The target was a DUF1877 family protein from Deinococcus.

Target sequence: MSALVFAICEARIGESWYEVASFEHGSGRHLLALLDEGMLSGRGWPPESGAGARAGQQDTQAFGATFITAPELAALAHADDDPVTLRAWQAFARVYEDAGAAVRVVIWFL

Starting minibinder sequence: MSEAKRARYNAGREELRARLERRLRREGVSRAELRRRLEDFAFEFFVRFHRVPEAEIDRFLEEMRREV

In silico complex, binder last:
Amino acid sequence: MSALVFAICEARIGESWYEVASFEHGSGRHLLALLDEGMLSGRGWPPESGAGARAGQQDTQAFGATFITAPELAALAHADDDPVTLRAWQAFARVYEDAGAAVRVVIWFL
Amino acid sequence: MSEAKRARYNAGREELRARLERRLRREGVSRAELRRRLEDFAFEFFVRFHRVPEAEIDRFLEEMRREV
């Protein structure tokens, strides 16, 4: 069985989270392995989210939802033996962090 | 998943992965085949475990032990 990976980058502006990007990953199995190694998989949906993650949450076929912080993303990119994709996500997140926003990535599978 | 269910997931994954790895090494599979089989196991375990009610976790893990 293969699964599509969905990843929505969110930034916190004020007290709310907003979708700022939809990220792509070429290998759900590889991403899951990294998440598992970091004990980051399966956290569920965050309690509040932007439109993209809310749409994922409403999809009855979606499973395995989790979310990771920008520091956690940095740790995953560091551990990844094929790091280009996660380094790109990290670089994007850093732009918002430098502007003072907290950043997270909401990840789920179909 | 709740924190309790995630703890069971992580512990179960580690135990079963180790069992599968030991079996595959005894069978003499290549390093590339070993990596592929362990990744496939981890994904299949994630998919199946995620859908198991908390009350059924012990039974599910016992069944998985017989499979690996």

All structures and binding changes described here were computed by a predictive model rather than measured.

Round 1 tested Y9N+R51Y. Binder Tyr9, in the first helix, lay against target Asp36 and hydrogen-bonded to it, while binder Arg51, in the second helix, had no consistent partner. The pair was predicted to destabilize the complex greatly, and the variant could not be placed reliably on the target. Asparagine may have been too short to reach Asp36, although neither substitution was tested alone.

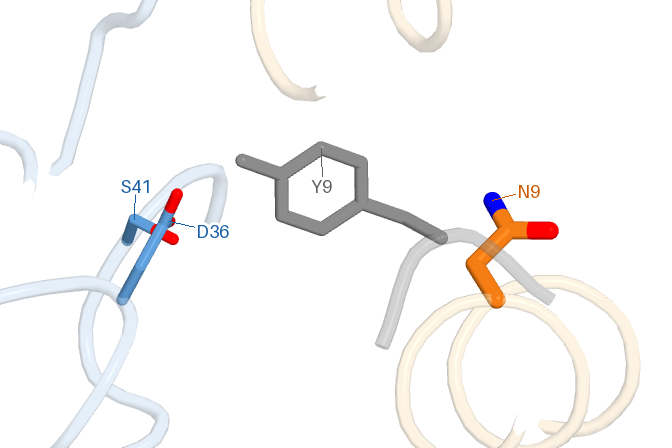
Y9N beside target Asp36 and Ser41, with the old side chain in gray, the new one in orange and target residues in blue. Each close-up shows one of several predicted models, with close polar atoms joined by dashes; the text goes by what most predictions agree on, which may be fewer bonds.

Round 2 introduced R6Y in the first helix. Binder Arg6 hydrogen-bonded to the backbone of target Met39 and Ser41 and rested against Gly42 and the like-charged Arg43. Strong destabilization was predicted, with no well-defined binding mode. Tyrosine probably could not replace a guanidinium group, which can donate hydrogen bonds to several backbone carbonyls at once.

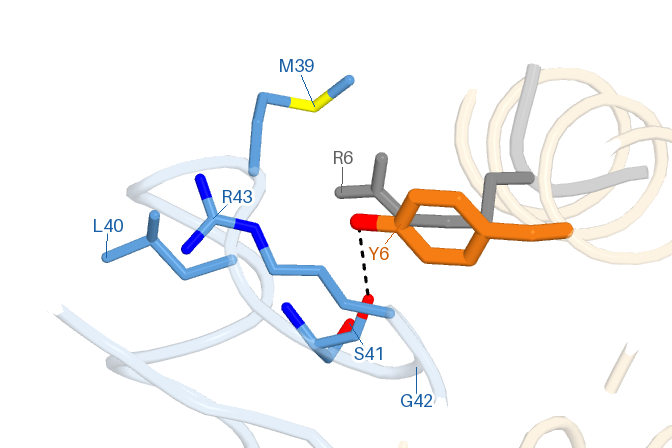
R6Y with the target loop from Met39 to Arg43.

Round 3 made F46L+V47S in the second helix. Binder Phe46 sat against target Leu32, Phe63, Gly64 and Phe109, and binder Val47 touched Phe63. Together the substitutions were predicted to stabilize the complex, and the variant became the running best. Both new residues kept those partners, while binder Phe43 gained contact with target Phe63 and Phe109, and binder Asn10 with target Met39. Smaller side chains may have let the helices settle closer, but neither substitution could be credited separately.

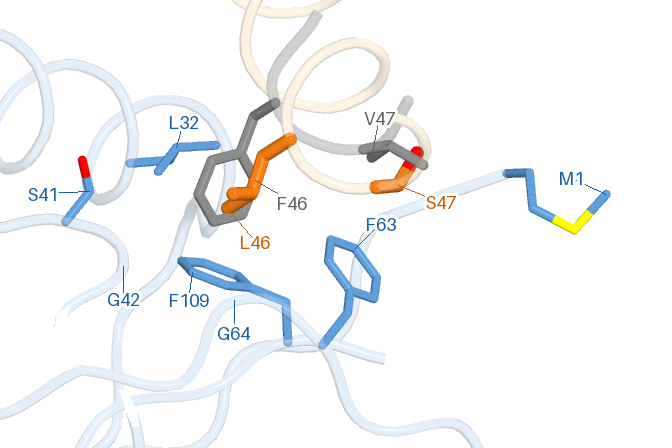
F46L+V47S among target Leu32, Phe63, Gly64 and Phe109.

In round 4, N10R replaced the first-helix asparagine that now touched target Met39. It was predicted to destabilize the complex severely relative to the running best. No dependable bound arrangement emerged, possibly because a long, charged side chain was poorly accommodated beside the methionine.

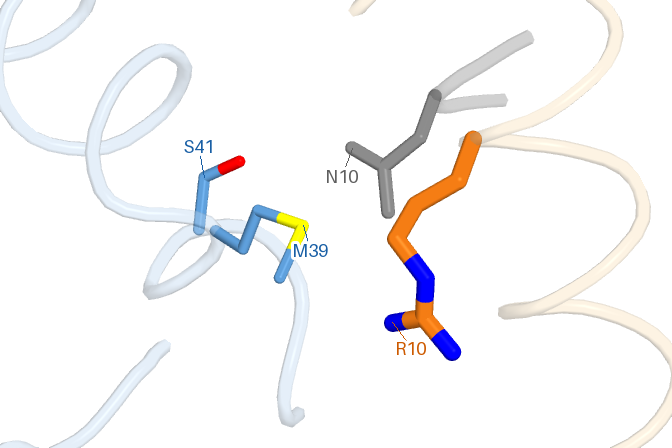
N10R near target Met39 and Ser41.

Round 5 combined E39W+R51H in the second helix. Binder Glu39 hydrogen-bonded to target His30, whereas binder Arg51 only grazed target Thr60 and Gln61. The complex was predicted to be much less stable, and the binder's placement became uncertain. Exchanging a carboxylate for a bulky indole beside His30 was a plausible cause, though R51H could also have contributed.

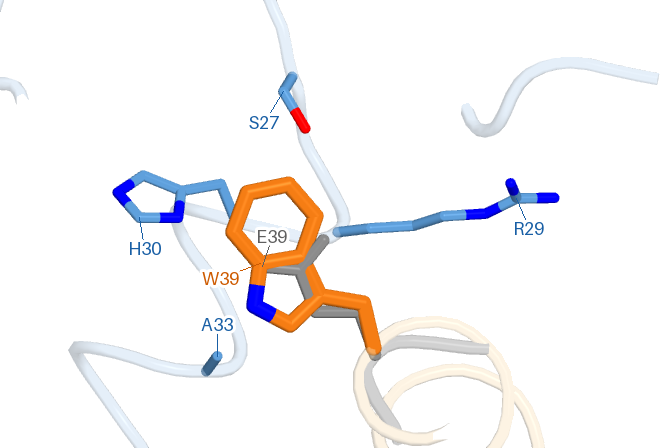
E39W, overlaid on the earlier design's pose, with target Arg29, His30 and Ala33.

Round 6 examined R13Q in the first helix. Binder Arg13 lay against target Asp36, forming a salt bridge with its side chain and a hydrogen bond with its backbone. The substitution was predicted to stabilize the complex and was carried forward. Gln13 gave up the salt bridge but retained the packing and the backbone bond. Binder Ala42 gained contact with target Leu32 and Ala33, while binder Met1 left target Gly42. The charge pair thus appeared dispensable, and the shorter amide may have allowed a closer fit.

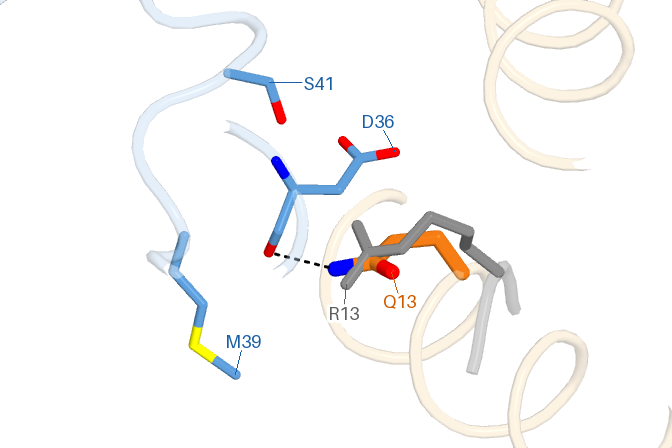
R13Q alongside target Asp36, Met39 and Ser41.

Round 7 tried R6Q, at the binder arginine that bonded to the backbone of target Met39 and Ser41 and touched Arg43. A large destabilization was predicted. Gln6 rested against target Gly42 and Arg43 but made neither backbone bond. Taken with R6Y, this suggested that the loop needed arginine's reach and multiple donors, despite the positive charge nearby.

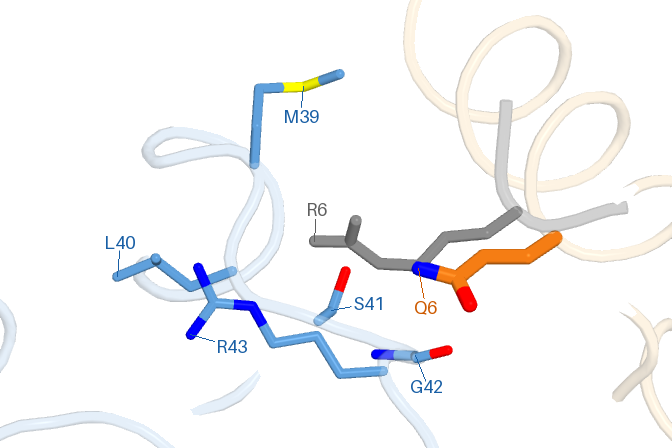
R6Q facing target Met39, Ser41, Gly42 and Arg43.

In round 8, E39T altered the binder glutamate that contacted target Arg29 and His30 and hydrogen-bonded to the histidine. This was predicted to destabilize the complex sharply, leaving no trustworthy pose. The short, neutral, branched threonine probably made a poor substitute for a carboxylate next to these two residues.

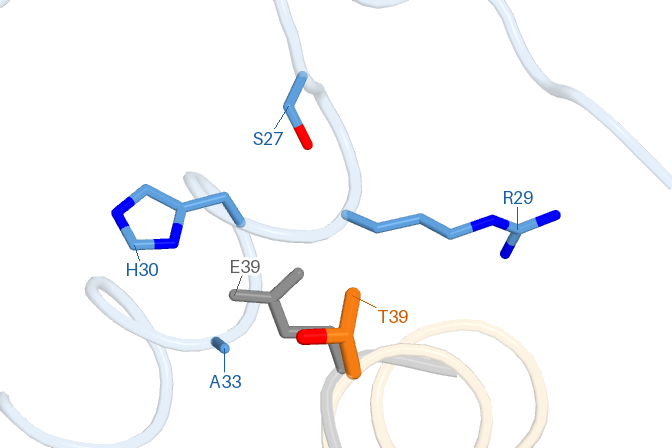
E39T, superposed on the earlier design's pose, near target Arg29 and His30.

Round 9 tested F43I in the second helix, where binder Phe43 contacted target Ala3, Arg29, Leu32, Phe63 and Phe109. The prediction was a far less stable complex, with no settled position for the binder. Hydrophobicity alone seemed insufficient, since the smaller, branched isoleucine was unlikely to span the surface covered by the aromatic ring.

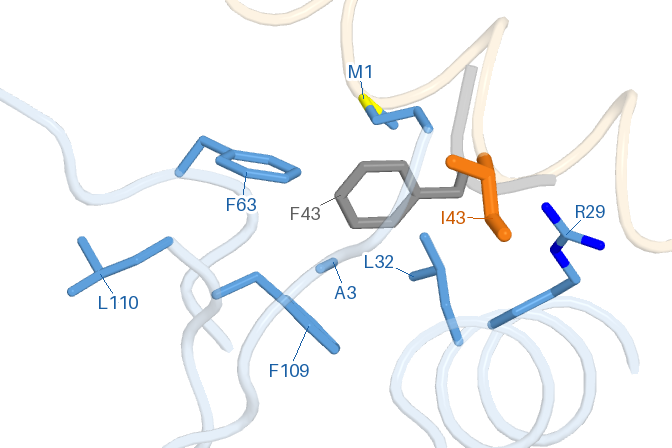
F43I amid target Ala3, Arg29, Leu32, Phe63 and Phe109.

Round 10 introduced N10D where binder Asn10 met target Met39. It was predicted to destabilize the complex strongly. Asp10 still touched the methionine, but binder Gln13 lost its bond to the backbone of target Asp36, and binder Ala42 lost contact with target Ala33. Because aspartate nearly matches asparagine in size, this result and N10R suggested that charge of either sign was unwelcome here.

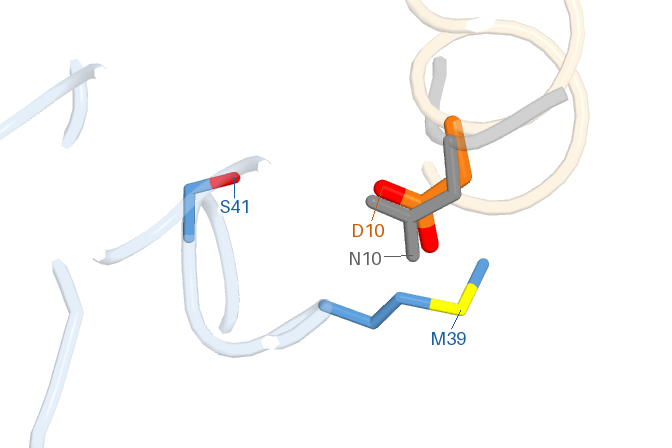
N10D next to target Met39 and Ser41.

Round 11 made H50E in the second helix, replacing a histidine that leaned on target Phe63. The substitution was predicted to destabilize the complex. Glu50 kept that contact and added a hydrogen bond to the backbone of target Gly64, and binder Met1 regained target Gly42. However, binder Gln13 lost its backbone bond to target Asp36, and binder Ala42 parted from target Leu32 and Ala33. These distant losses may have outweighed the gains.

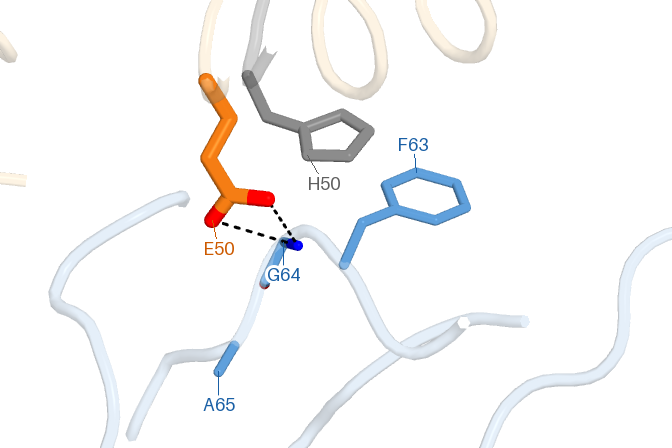
H50E with target Phe63, Gly64 and Ala65.

In round 12, E39D shortened the binder glutamate that lay against target Arg29 and hydrogen-bonded to His30. Stabilization of the complex was predicted, and the variant became the running best. Asp39 preserved these interactions, and binder Met1, Glu14 and Arg17 gained contact with target Gly42, Met39 and Glu37, respectively. Binder Arg35 lost a salt bridge to target Asp81, and binder Phe43 no longer reached target Phe109. Holding the same charge on a shorter side chain may have drawn the first helix toward the target.

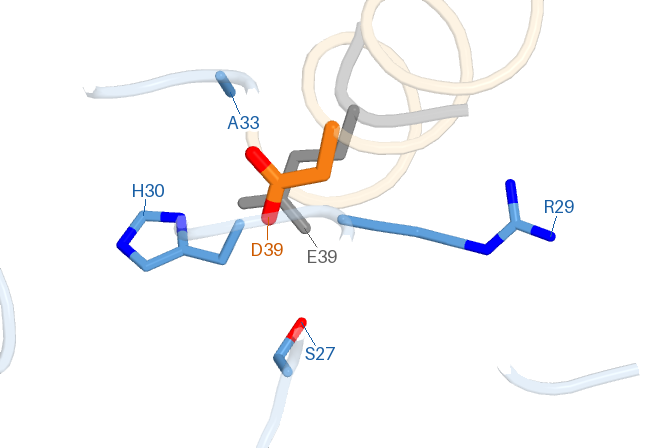
E39D beside target Arg29, His30 and Ala33.

Round 13 paired Y9T+Q13S. Binder Tyr9 and Gln13 both rested on target Asp36 and hydrogen-bonded to it, the glutamine to its backbone. The combination was predicted to destabilize the complex greatly, and no reliable docking was obtained. Both replacements could still form hydrogen bonds but were probably too short to reach Asp36. Their individual effects remained unresolved.

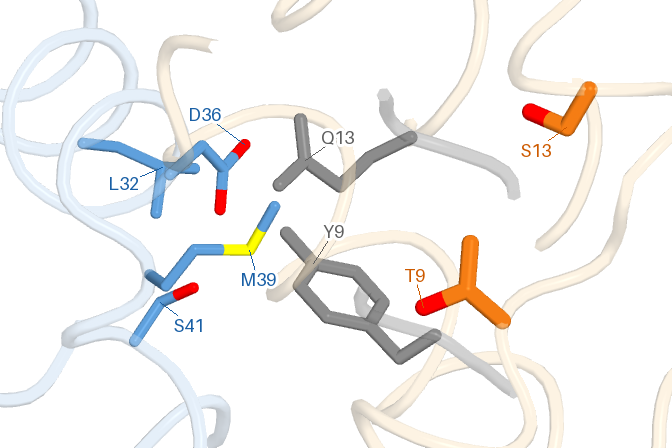
Y9T+Q13S, laid over the earlier design's pose, with target Leu32, Asp36 and Met39.

Round 14 examined R17N in the first helix, where binder Arg17 lay against target Glu37. A much less stable complex was predicted. Asn17 made no persistent target contact, and binder Gln13 lost its backbone bond to target Asp36. Binder Glu14 and Arg35 also separated from target Met39 and His30, respectively. The long, positive arginine may have steadied this region by reaching the acidic target loop.

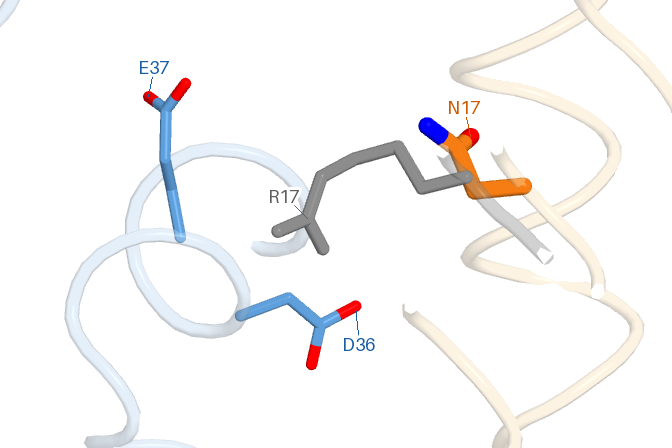
R17N near target Asp36 and Glu37.

Round 15 tested A42Y in the second helix, at the alanine adjoining target Leu32 and Ala33. It was predicted to destabilize the complex severely. The binder shifted, with Tyr42 contacting target Thr69, Pro71, Glu97 and Ala102 and hydrogen-bonding to Glu97 and the Val103 backbone. Binder Arg6, Gln13 and Glu14 each lost an interaction at the original site. The ring probably did not fit there, so its new contacts likely reflected displacement.

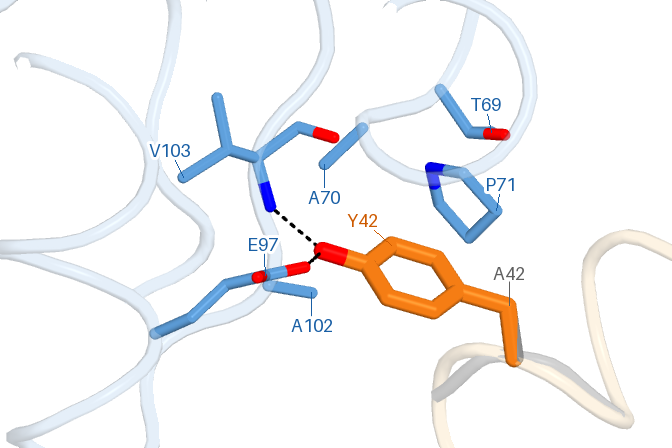
A42Y, with the old binder overlaid on the new pose, near target Thr69, Pro71, Glu97, Ala102 and Val103.

Round 16 introduced A42M at the same binder alanine, beside target Leu32 and Ala33. Strong destabilization was predicted, and the binding mode was poorly defined. Even a flexible hydrophobic side chain appeared too large, consistent with little free space at this position.

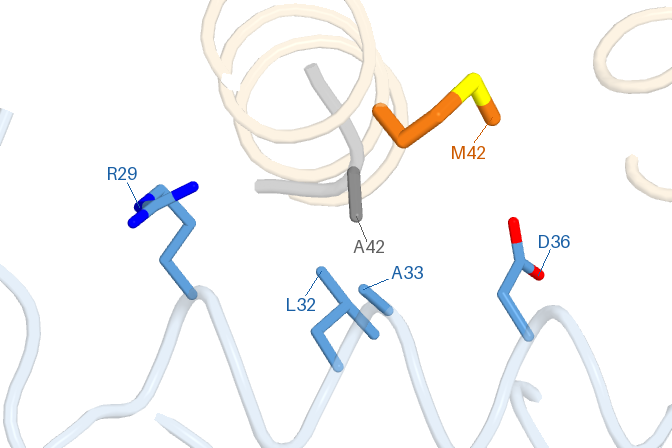
A42M among target Arg29, Leu32, Ala33 and Asp36.

The best design overall came from round 12 and carried F46L+V47S+R13Q+E39D. These substitutions were predicted to stabilize the complex greatly relative to the start, and the interface was modelled with confidence.

Final sequence: MSEAKRARYNAGQEELRARLERRLRREGVSRAELRRRLDDFAFEFLSRFHRVPEAEIDRFLEEMRREV

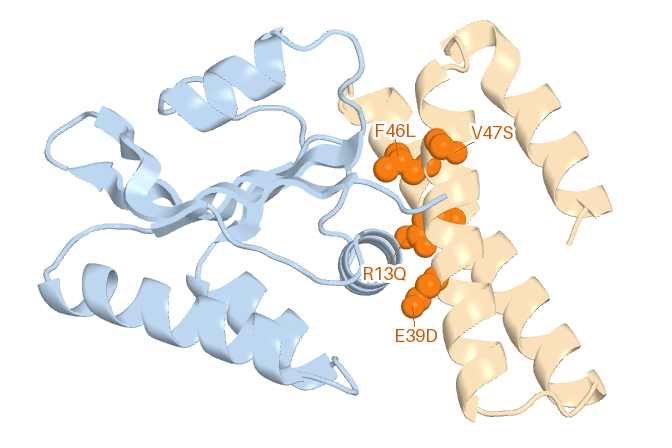
The whole final complex, with the target in pale blue, the binder in pale orange and side chains that differ from the start as orange spheres.

Overall, the predictions favored a polar first helix along the target loop from Asp36 to Arg43. The preferred binder residues were Arg6 for backbone bonds to target Met39 and Ser41, a neutral Asn10 beside target Met39, and a long Arg17 reaching target Glu37. Binder Tyr9 and Gln13 supplied hydrogen bonds to target Asp36, although Tyr9 was never changed alone.

On the second helix, the predictions favored a short carboxylate at binder position 39 against target Arg29 and His30, a very small residue at 42, and an aromatic ring at 43 over target Leu32 and Phe63. Binder Leu46 and Ser47 were preferred as a pair on that hydrophobic patch, and histidine was preferred to glutamate at 50. Binder Asp40 formed a salt bridge with target Arg29 but was not varied. The predictions argued against bulk at binder position 42, charge at 10, loss of the acid at 39 or the ring at 43, replacement of Arg6 or Arg17, and shortening positions 9 and 13 together.